Mutating a nanobody against the protease inhibitor Inh

The target is the protease inhibitor Inh from Hyphomicrobiales, or possibly one domain of it: MRTARLPSDRSPCRFLMPLIVLAVFAGAPARAEEPLSSVIADGKPWEMIVVKRKASNILVFRPDGGGTISDSLVSINPTWRAAPGGICIRPRPEEAEKCLQLTRTKAGIEASQNGKTVWVLKR

The starting nanobody is: QVQLQESGGGLVQAGGSLRLSCAASGSISGILWMGWYRQAPGKEREFVAGIKSDGKTNYADSVKGRFTISRDNDTVYLQMNSLKPEDTAVYYCAAIQLSEDLVEPLKMYWGQGTQVTVSS

The two are predicted to dock like this:
């Protein structure tokens, strides 16, 4: 006969919270960390390593949503906006917006598309 | 995709002239810059001349006053005058295009090169 029955009562006791606890408002929002898009978009230059080519560009994004991506020969003026976990970038007014996920790593800030890192931003 | 085809290379005596051409074809909208590089045997590829989509030009110091870059639509030309033996190299056409994806936002394309040989 298999009779293994231990009274296992790990239910936490229900306890009454005082009315003062309701005034504490656990609804005070947890302070969110600064989004990586805001860290990037401080108006100062980043080395933008293009992973596919191991080539470098200079990226400057500004708080106003403007910026530049350049090399020694050419420059473009993209716009950007914050997105959940990332950044969306429009390379020129006539181009479609493209979005990247951002992750901080020891190498810098990595930007990925469909799970593949396409840029590493270093300072 | 951009394809670049060079022509006009060859053998020339010192003091002579050559005109290189580079025709761009394929998906050529958004080309921001076209230019020429060269590579001599045993040396690194070096910049020669470039022209931006707004018509502004730049030259390596070693070719200023002797070489002239120009553009007609999707073809770029390099007029090479007063050629010297040290101009001997494979000349490569290059273009920078704004890419439609973010994997490579400023994409460089290369031609296969054309040989220029300047004999003394």
């Amino acid at each position: 006969m298999r009779t293994a029955r231990l009274p296992s009562d790990r239910s936490p006791c229900r306890f009454l919270m005082p009315l003062i606890v309701l005034a504490v408002f656990a609804g005070a929002p947890a302070r969110a960390e600064e989004p990586l898009s805001s860290v990037i978009a401080d108006g100062k230059p980043w080395e933008m390593i293009v992973v596919k080519r191991k080539a470098s560009n200079i990226l400057v994004f500004r708080p106003d949503g403007g910026g530049t991506i350049s090399d020694s020969l050419v420059s473009i003026n993209p716009t950007w906006r914050a997105a959940p976990g990332g950044i969306c970038i429009r390379p020129r007014p006539e181009e479609a917006e493209k979005c990247l996920q951002l992750t901080r790593t020891k190498a810098g800030i990595e930007a990925s598309q469909n799970g593949k890192t396409v840029w590493v931003l270093k300072r | 995709q951009v394809q670049l085809q060079e022509s006009g290379g060859g053998l020339v005596q010192a003091g002579g002239s050559l005109r290189l051409s580079c025709a761009a074809s394929g998906s050529i909208s958004g080309i921001l810059w076209m230019g020429w590089y060269r590579q001599a045997p045993g040396k690194e590829r070096e910049f020669v001349a470039g022209i931006k989509s707004d018509g502004k030009t730049n030259y390596a110091d070693s070719v200023k006053g002797r070489f002239t870059i120009s553009r007609d639509n999707d073809t770029v030309y390099l007029q090479m005058n007063s050629l010297k033996p040290e101009d001997t190299a494979v000349y490569y056409c290059a273009a920078i295009q704004l890419s439609e994806d973010l994997v490579e936002p400023l994409k460089m394309y290369w031609g296969q090169g054309t040989q220029v040989t300047v004999s003394s």

The site spans strands and loops of the target. The strands supply hydrophobic side chains, including M48, V50, I69, I89, L100, V118 and W119, along with the basic K98. The loops add hydrophobic L73, V74, I76 and P91, basic K52, R53 and R92, and acidic E95. The nanobody meets this surface with CDR1 and CDR3, and numbering is sequential along each chain, with no antibody scheme applied.

All structures and binding changes here are computed by a model, not measured. Each variant is made from the running best, initially the starting nanobody, and compared with it.

The L102D variant is predicted to bind more weakly. In CDR3, L102 lies against target I89, K98, L100 and W119 and makes a backbone hydrogen bond with W119. Aspartate only grazes target K98, probably because a short, charged side chain is poorly suited to this largely nonpolar patch.

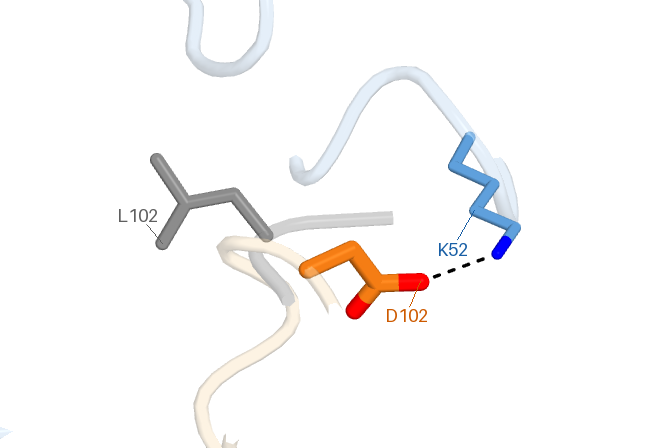
L102D with target K52, the old binder laid onto the new pose, showing the old side chain in gray, the new in orange and target residues in blue. Each close-up shows one of several predicted models, with close polar atoms joined by dashes; the discussion ignores those that don't recur across predictions.

With L106I, also in CDR3, the modelled interaction gets weaker. Leucine touches target I69, S70, V74 and I76, whereas isoleucine misses I76. The two are equal in size, so branching close to the backbone may give a poorer fit.

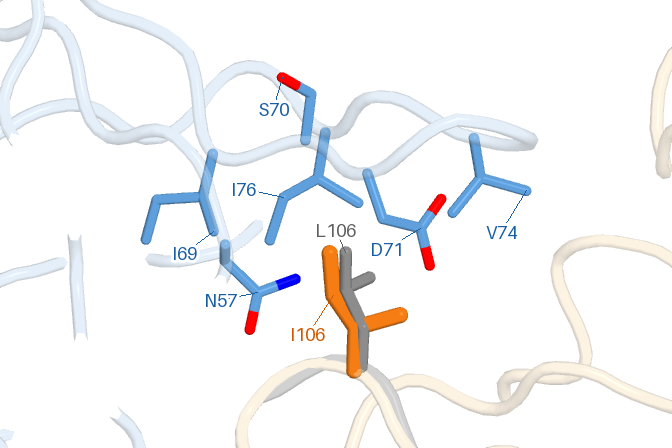
L106I with target I69, S70, V74 and I76.

Together, W33F, L98F and L102I leave predicted binding about the same. In CDR1, F33 keeps tryptophan's contacts with target L73 and V74. In CDR3, F98 adds target E95 to I76, P91 and R92, while I102 loses target I89 and L100. The mutations may be individually neutral or may cancel, and none is kept.

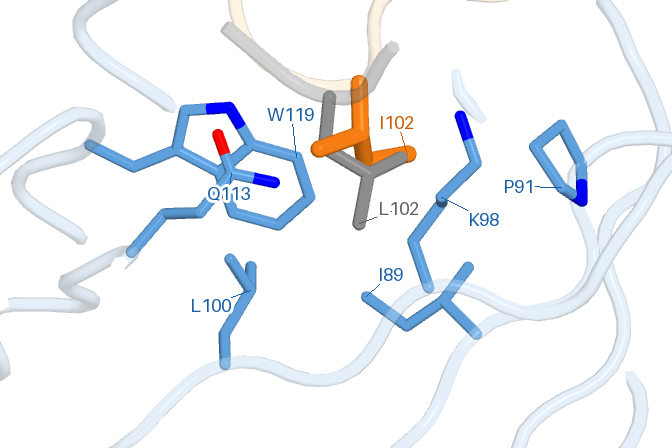
L102I with target I89, K98, L100 and W119.

V103S is predicted to boost binding and becomes the running best. Valine at this CDR3 position touches target K52 and V118, and serine retains only V118. Binder L106 also loses target I69. These losses do not explain the gain, though a small polar residue may sit more comfortably beside the target's lysine.

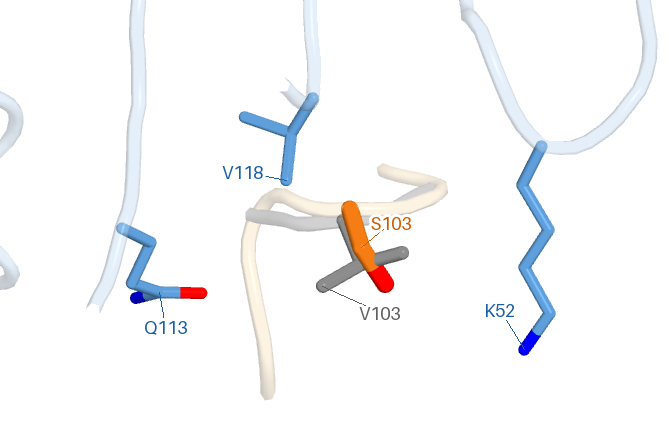
V103S with target K52, Q113 and V118.

P105E makes little difference to predicted binding and is set aside. The CDR3 proline rests on target M48 and V50, while glutamate touches target W119 and forms a backbone hydrogen bond with R53. Binder E104 loses its salt bridge to that arginine, so gains and losses may balance.

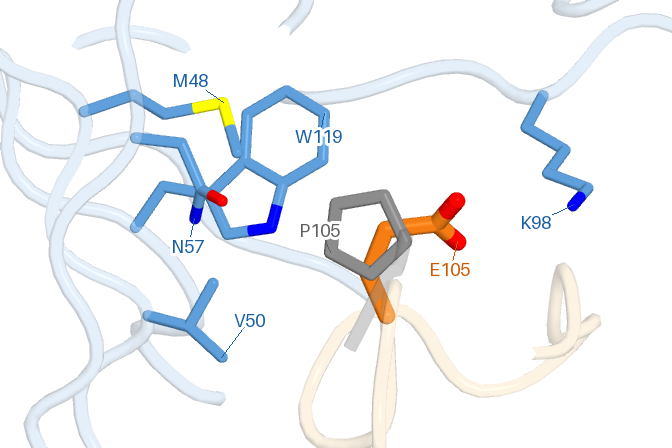
P105E with target M48, V50 and W119.

The P105Y variant is predicted to bind more tightly. Tyrosine preserves the contacts with target M48 and V50 and extends to N57, I69 and I76. Its broad ring plausibly helps by covering hydrophobic surface beyond proline's reach. The running best now carries V103S and P105Y.

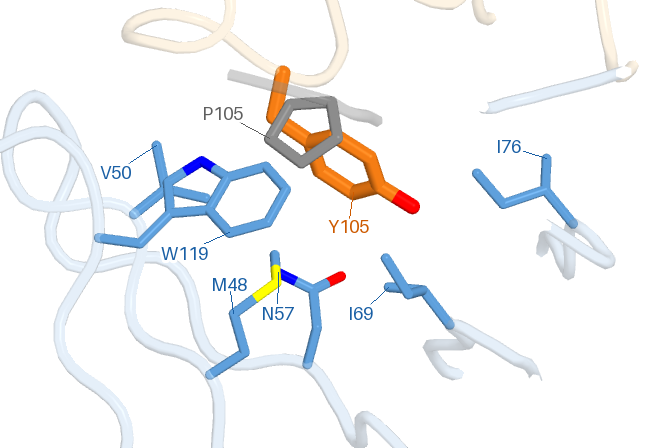
P105Y with target M48, V50, N57, I69 and I76.

L102V is predicted to diminish binding. Valine keeps target K98 and W119, including the backbone hydrogen bond, but trades target L100 for V118. The shorter side chain may fill the patch less well, which suggests that hydrophobicity alone is insufficient.

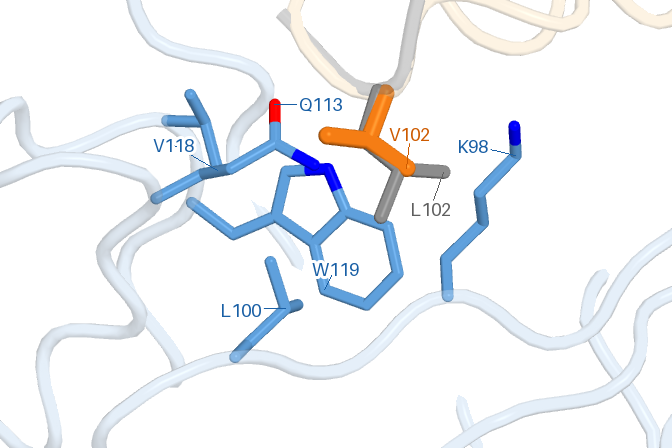
L102V with target K98, L100, V118 and W119.

Y105G weakens the modelled interaction. Tyrosine's packing against target M48, V50, N57, I69 and I76 gives way to glancing contacts. Removing the ring probably leaves hydrophobic surface uncovered, and glycine may also loosen the loop.

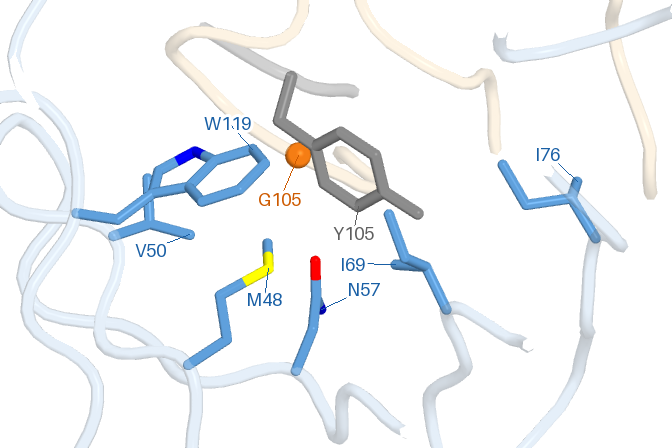
Y105G with target M48, V50, N57, I69 and I76.

With L102Y, the nanobody is predicted to bind more weakly. Tyrosine retains leucine's contacts with target K98, L100 and W119 and adds P91, so the contacts offer no clear cause. The ring's bulk or its hydroxyl may be awkward to accommodate.

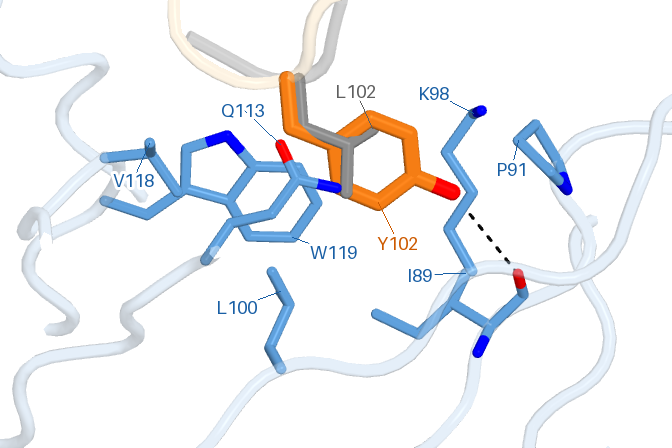
L102Y with target P91, K98, L100 and W119.

Combining L98G, S103G and E104Q leaves the modelled interaction essentially unchanged. G98 gives up target P91, R92 and E95, and G103 exchanges contact with target V118 for backbone-to-backbone hydrogen bonds with K52 and R53. Q104 still touches target K52 but cannot form glutamate's salt bridges to K52 and R53. The new hydrogen bonds, and a salt bridge from binder D101 to target K52, may compensate. The combination is not kept.

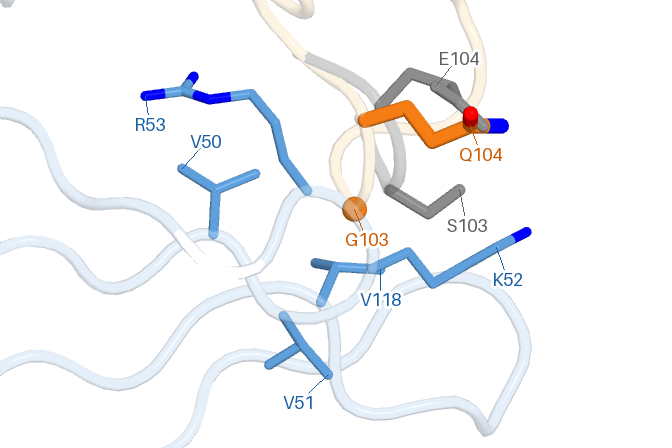
S103G and E104Q with target K52, R53 and V118.

W33P is predicted to diminish binding sharply. In the running best, tryptophan touches target V74, and proline touches both L73 and V74. However, the neighbouring binder residue L32 loses target V74, I76 and R92, suggesting that proline's constrained backbone distorts CDR1.

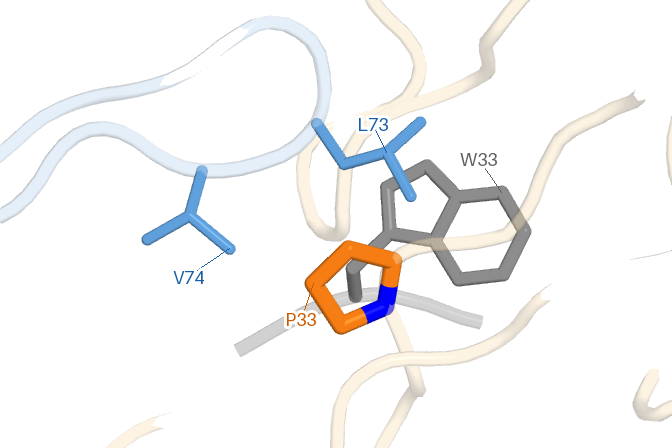
W33P with target L73 and V74.

The L106P variant is predicted to bind much more weakly. Leucine's contact with target V74 disappears, and proline merely brushes target R53. Binder E104 loses its salt bridge to R53, and binder Y105 leaves target M48 and V50. Proline probably reshapes this whole stretch of CDR3.

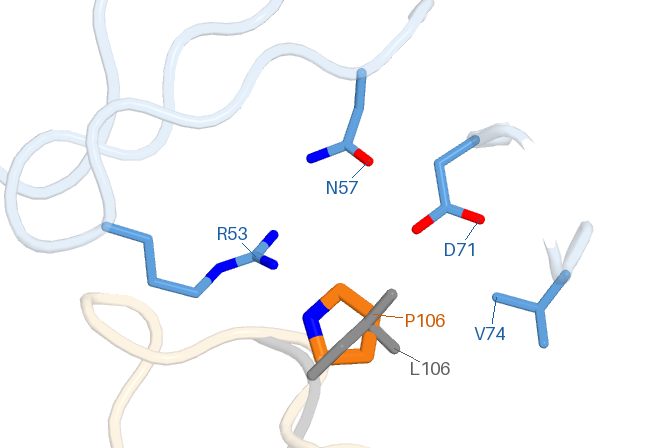
L106P with target R53, N57, D71 and V74.

With E104Y, the modelled interaction gets far weaker. Glutamate pairs with the positive charges of target K52 and R53, whereas tyrosine lies against target P91 and K98, and the nanobody shifts on the site. The lost salt bridges may have helped to hold the loop in place.

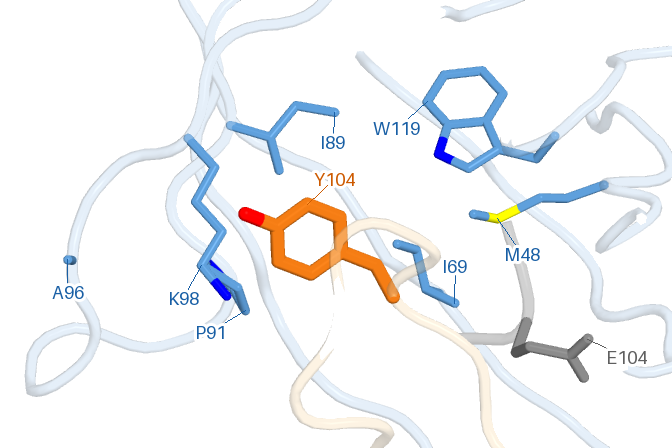
E104Y with target I89, P91, K98 and W119, the old binder laid onto the new pose.

E104W is predicted to diminish binding greatly. Tryptophan also forfeits the salt bridges and settles on target I89, P91 and K98, while binder L102 loses target L100 and its hydrogen bond with W119. A large aromatic residue here appears both to remove useful charge and to disturb its neighbours.

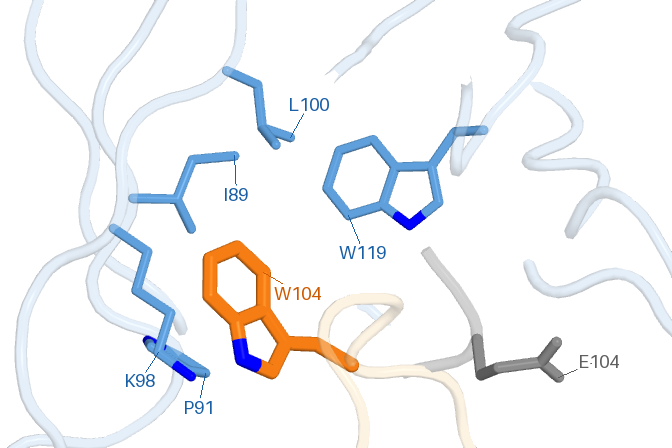
E104W with target I89, P91 and K98, the old binder laid onto the new pose.

The variant combining G30R, L102I and Y105P is predicted to bind more tightly and becomes the running best. In CDR1, G30 scarcely reaches target R92 and E95, whereas arginine forms a salt bridge with E95, despite lying near the positive R92. I102 keeps target K98 and W119 but loses L100, and the restored P105 retains only target M48. Binder D101 replaces E104 as the salt-bridge partner of target K52. The bridge to E95 is a plausible source of the gain, but no variant isolates it.

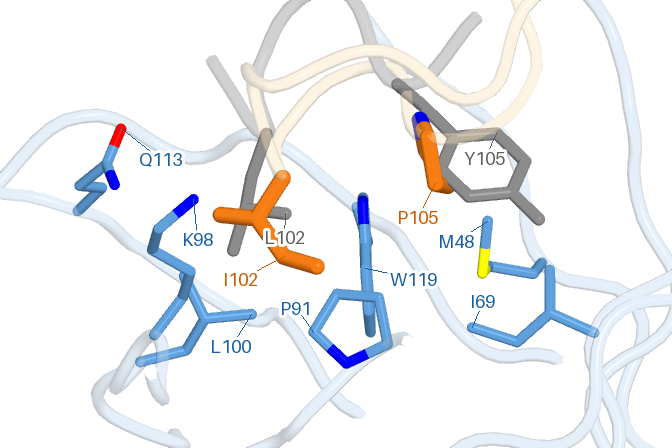
L102I and Y105P with target M48, I69, K98, L100 and W119.

Predicted binding holds steady with L106F, which is not kept. Phenylalanine retains target I69, S70 and V74, loses D71 and gains N57 and I76. This patch seems to have room for a ring without rewarding it.

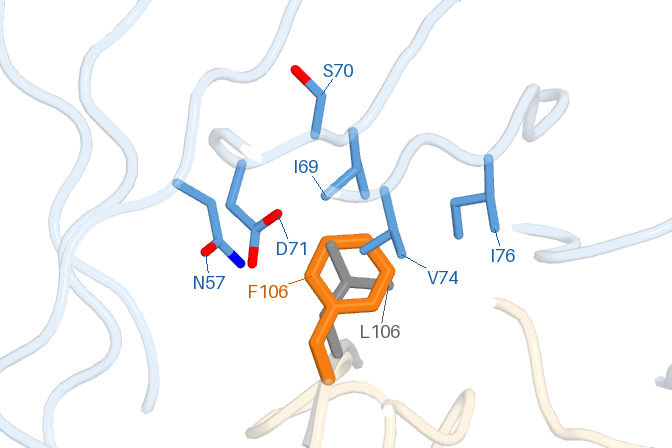
L106F with target N57, I69, S70, D71, V74 and I76.

The E100D variant is predicted to bind about as tightly as the running best and does not replace it. Either acid at this CDR3 position makes a backbone hydrogen bond with target K98, although aspartate also lies near the negative target E95. Side-chain length appears to matter little here.

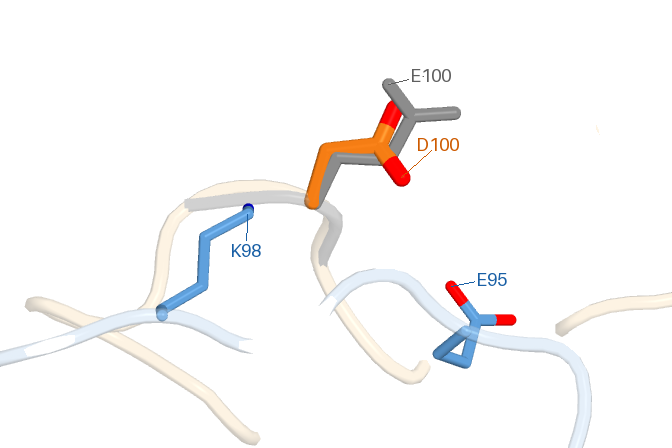
E100D with target E95 and K98.

S103I makes the modelled interaction weaker. Isoleucine keeps serine's contacts with target V118 and W119 and adds K98 and Q113. However, backbone hydrogen bonds are lost between binder E100 and target K98, and between binder I102 and target W119. Since serine also outperforms valine, a branched hydrophobic residue may hinder the loop's fit.

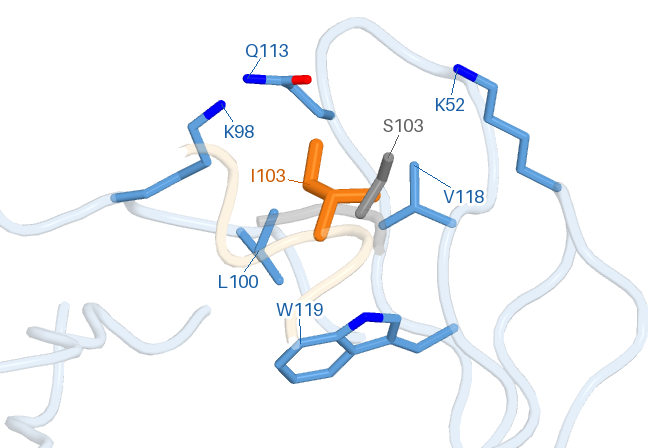
S103I with target K98, Q113, V118 and W119.

The best design overall carries G30R, L102I and V103S, with position 105 back at proline, and is predicted to bind much more tightly than the start: QVQLQESGGGLVQAGGSLRLSCAASGSISRILWMGWYRQAPGKEREFVAGIKSDGKTNYADSVKGRFTISRDNDTVYLQMNSLKPEDTAVYYCAAIQLSEDISEPLKMYWGQGTQVTVSS

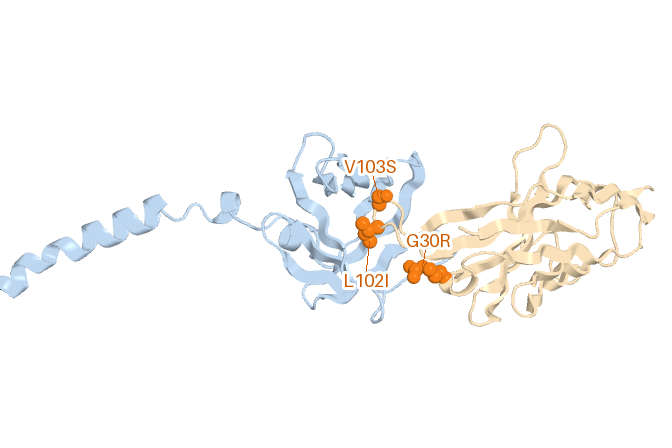
The final complex, with the target in pale blue, the binder in pale orange and the side chains that differ from the start as orange spheres.

For this target, the predictions favor hydrophobic contacts bordered by complementary charges. Binder L32, W33 and I96 cover the target's L73 and V74 loop. Position 102, against target K98 and W119, favors a medium-sized aliphatic residue: leucine, or isoleucine, which is tested only alongside other mutations. Position 106 takes leucine or phenylalanine near target V74. Position 103 does best with a small residue such as serine. At 105, tyrosine beats both proline and glycine in direct comparisons, although it is untested alongside R30 and I102.

The favored charges place binder D101 and E104 opposite target K52 and R53 and, less certainly, binder R30 opposite target E95. The predictions argue against aspartate, valine or tyrosine at binder position 102, valine or isoleucine at 103, and isoleucine at 106. They argue most strongly against proline at 33 or 106 and a large aromatic residue at 104.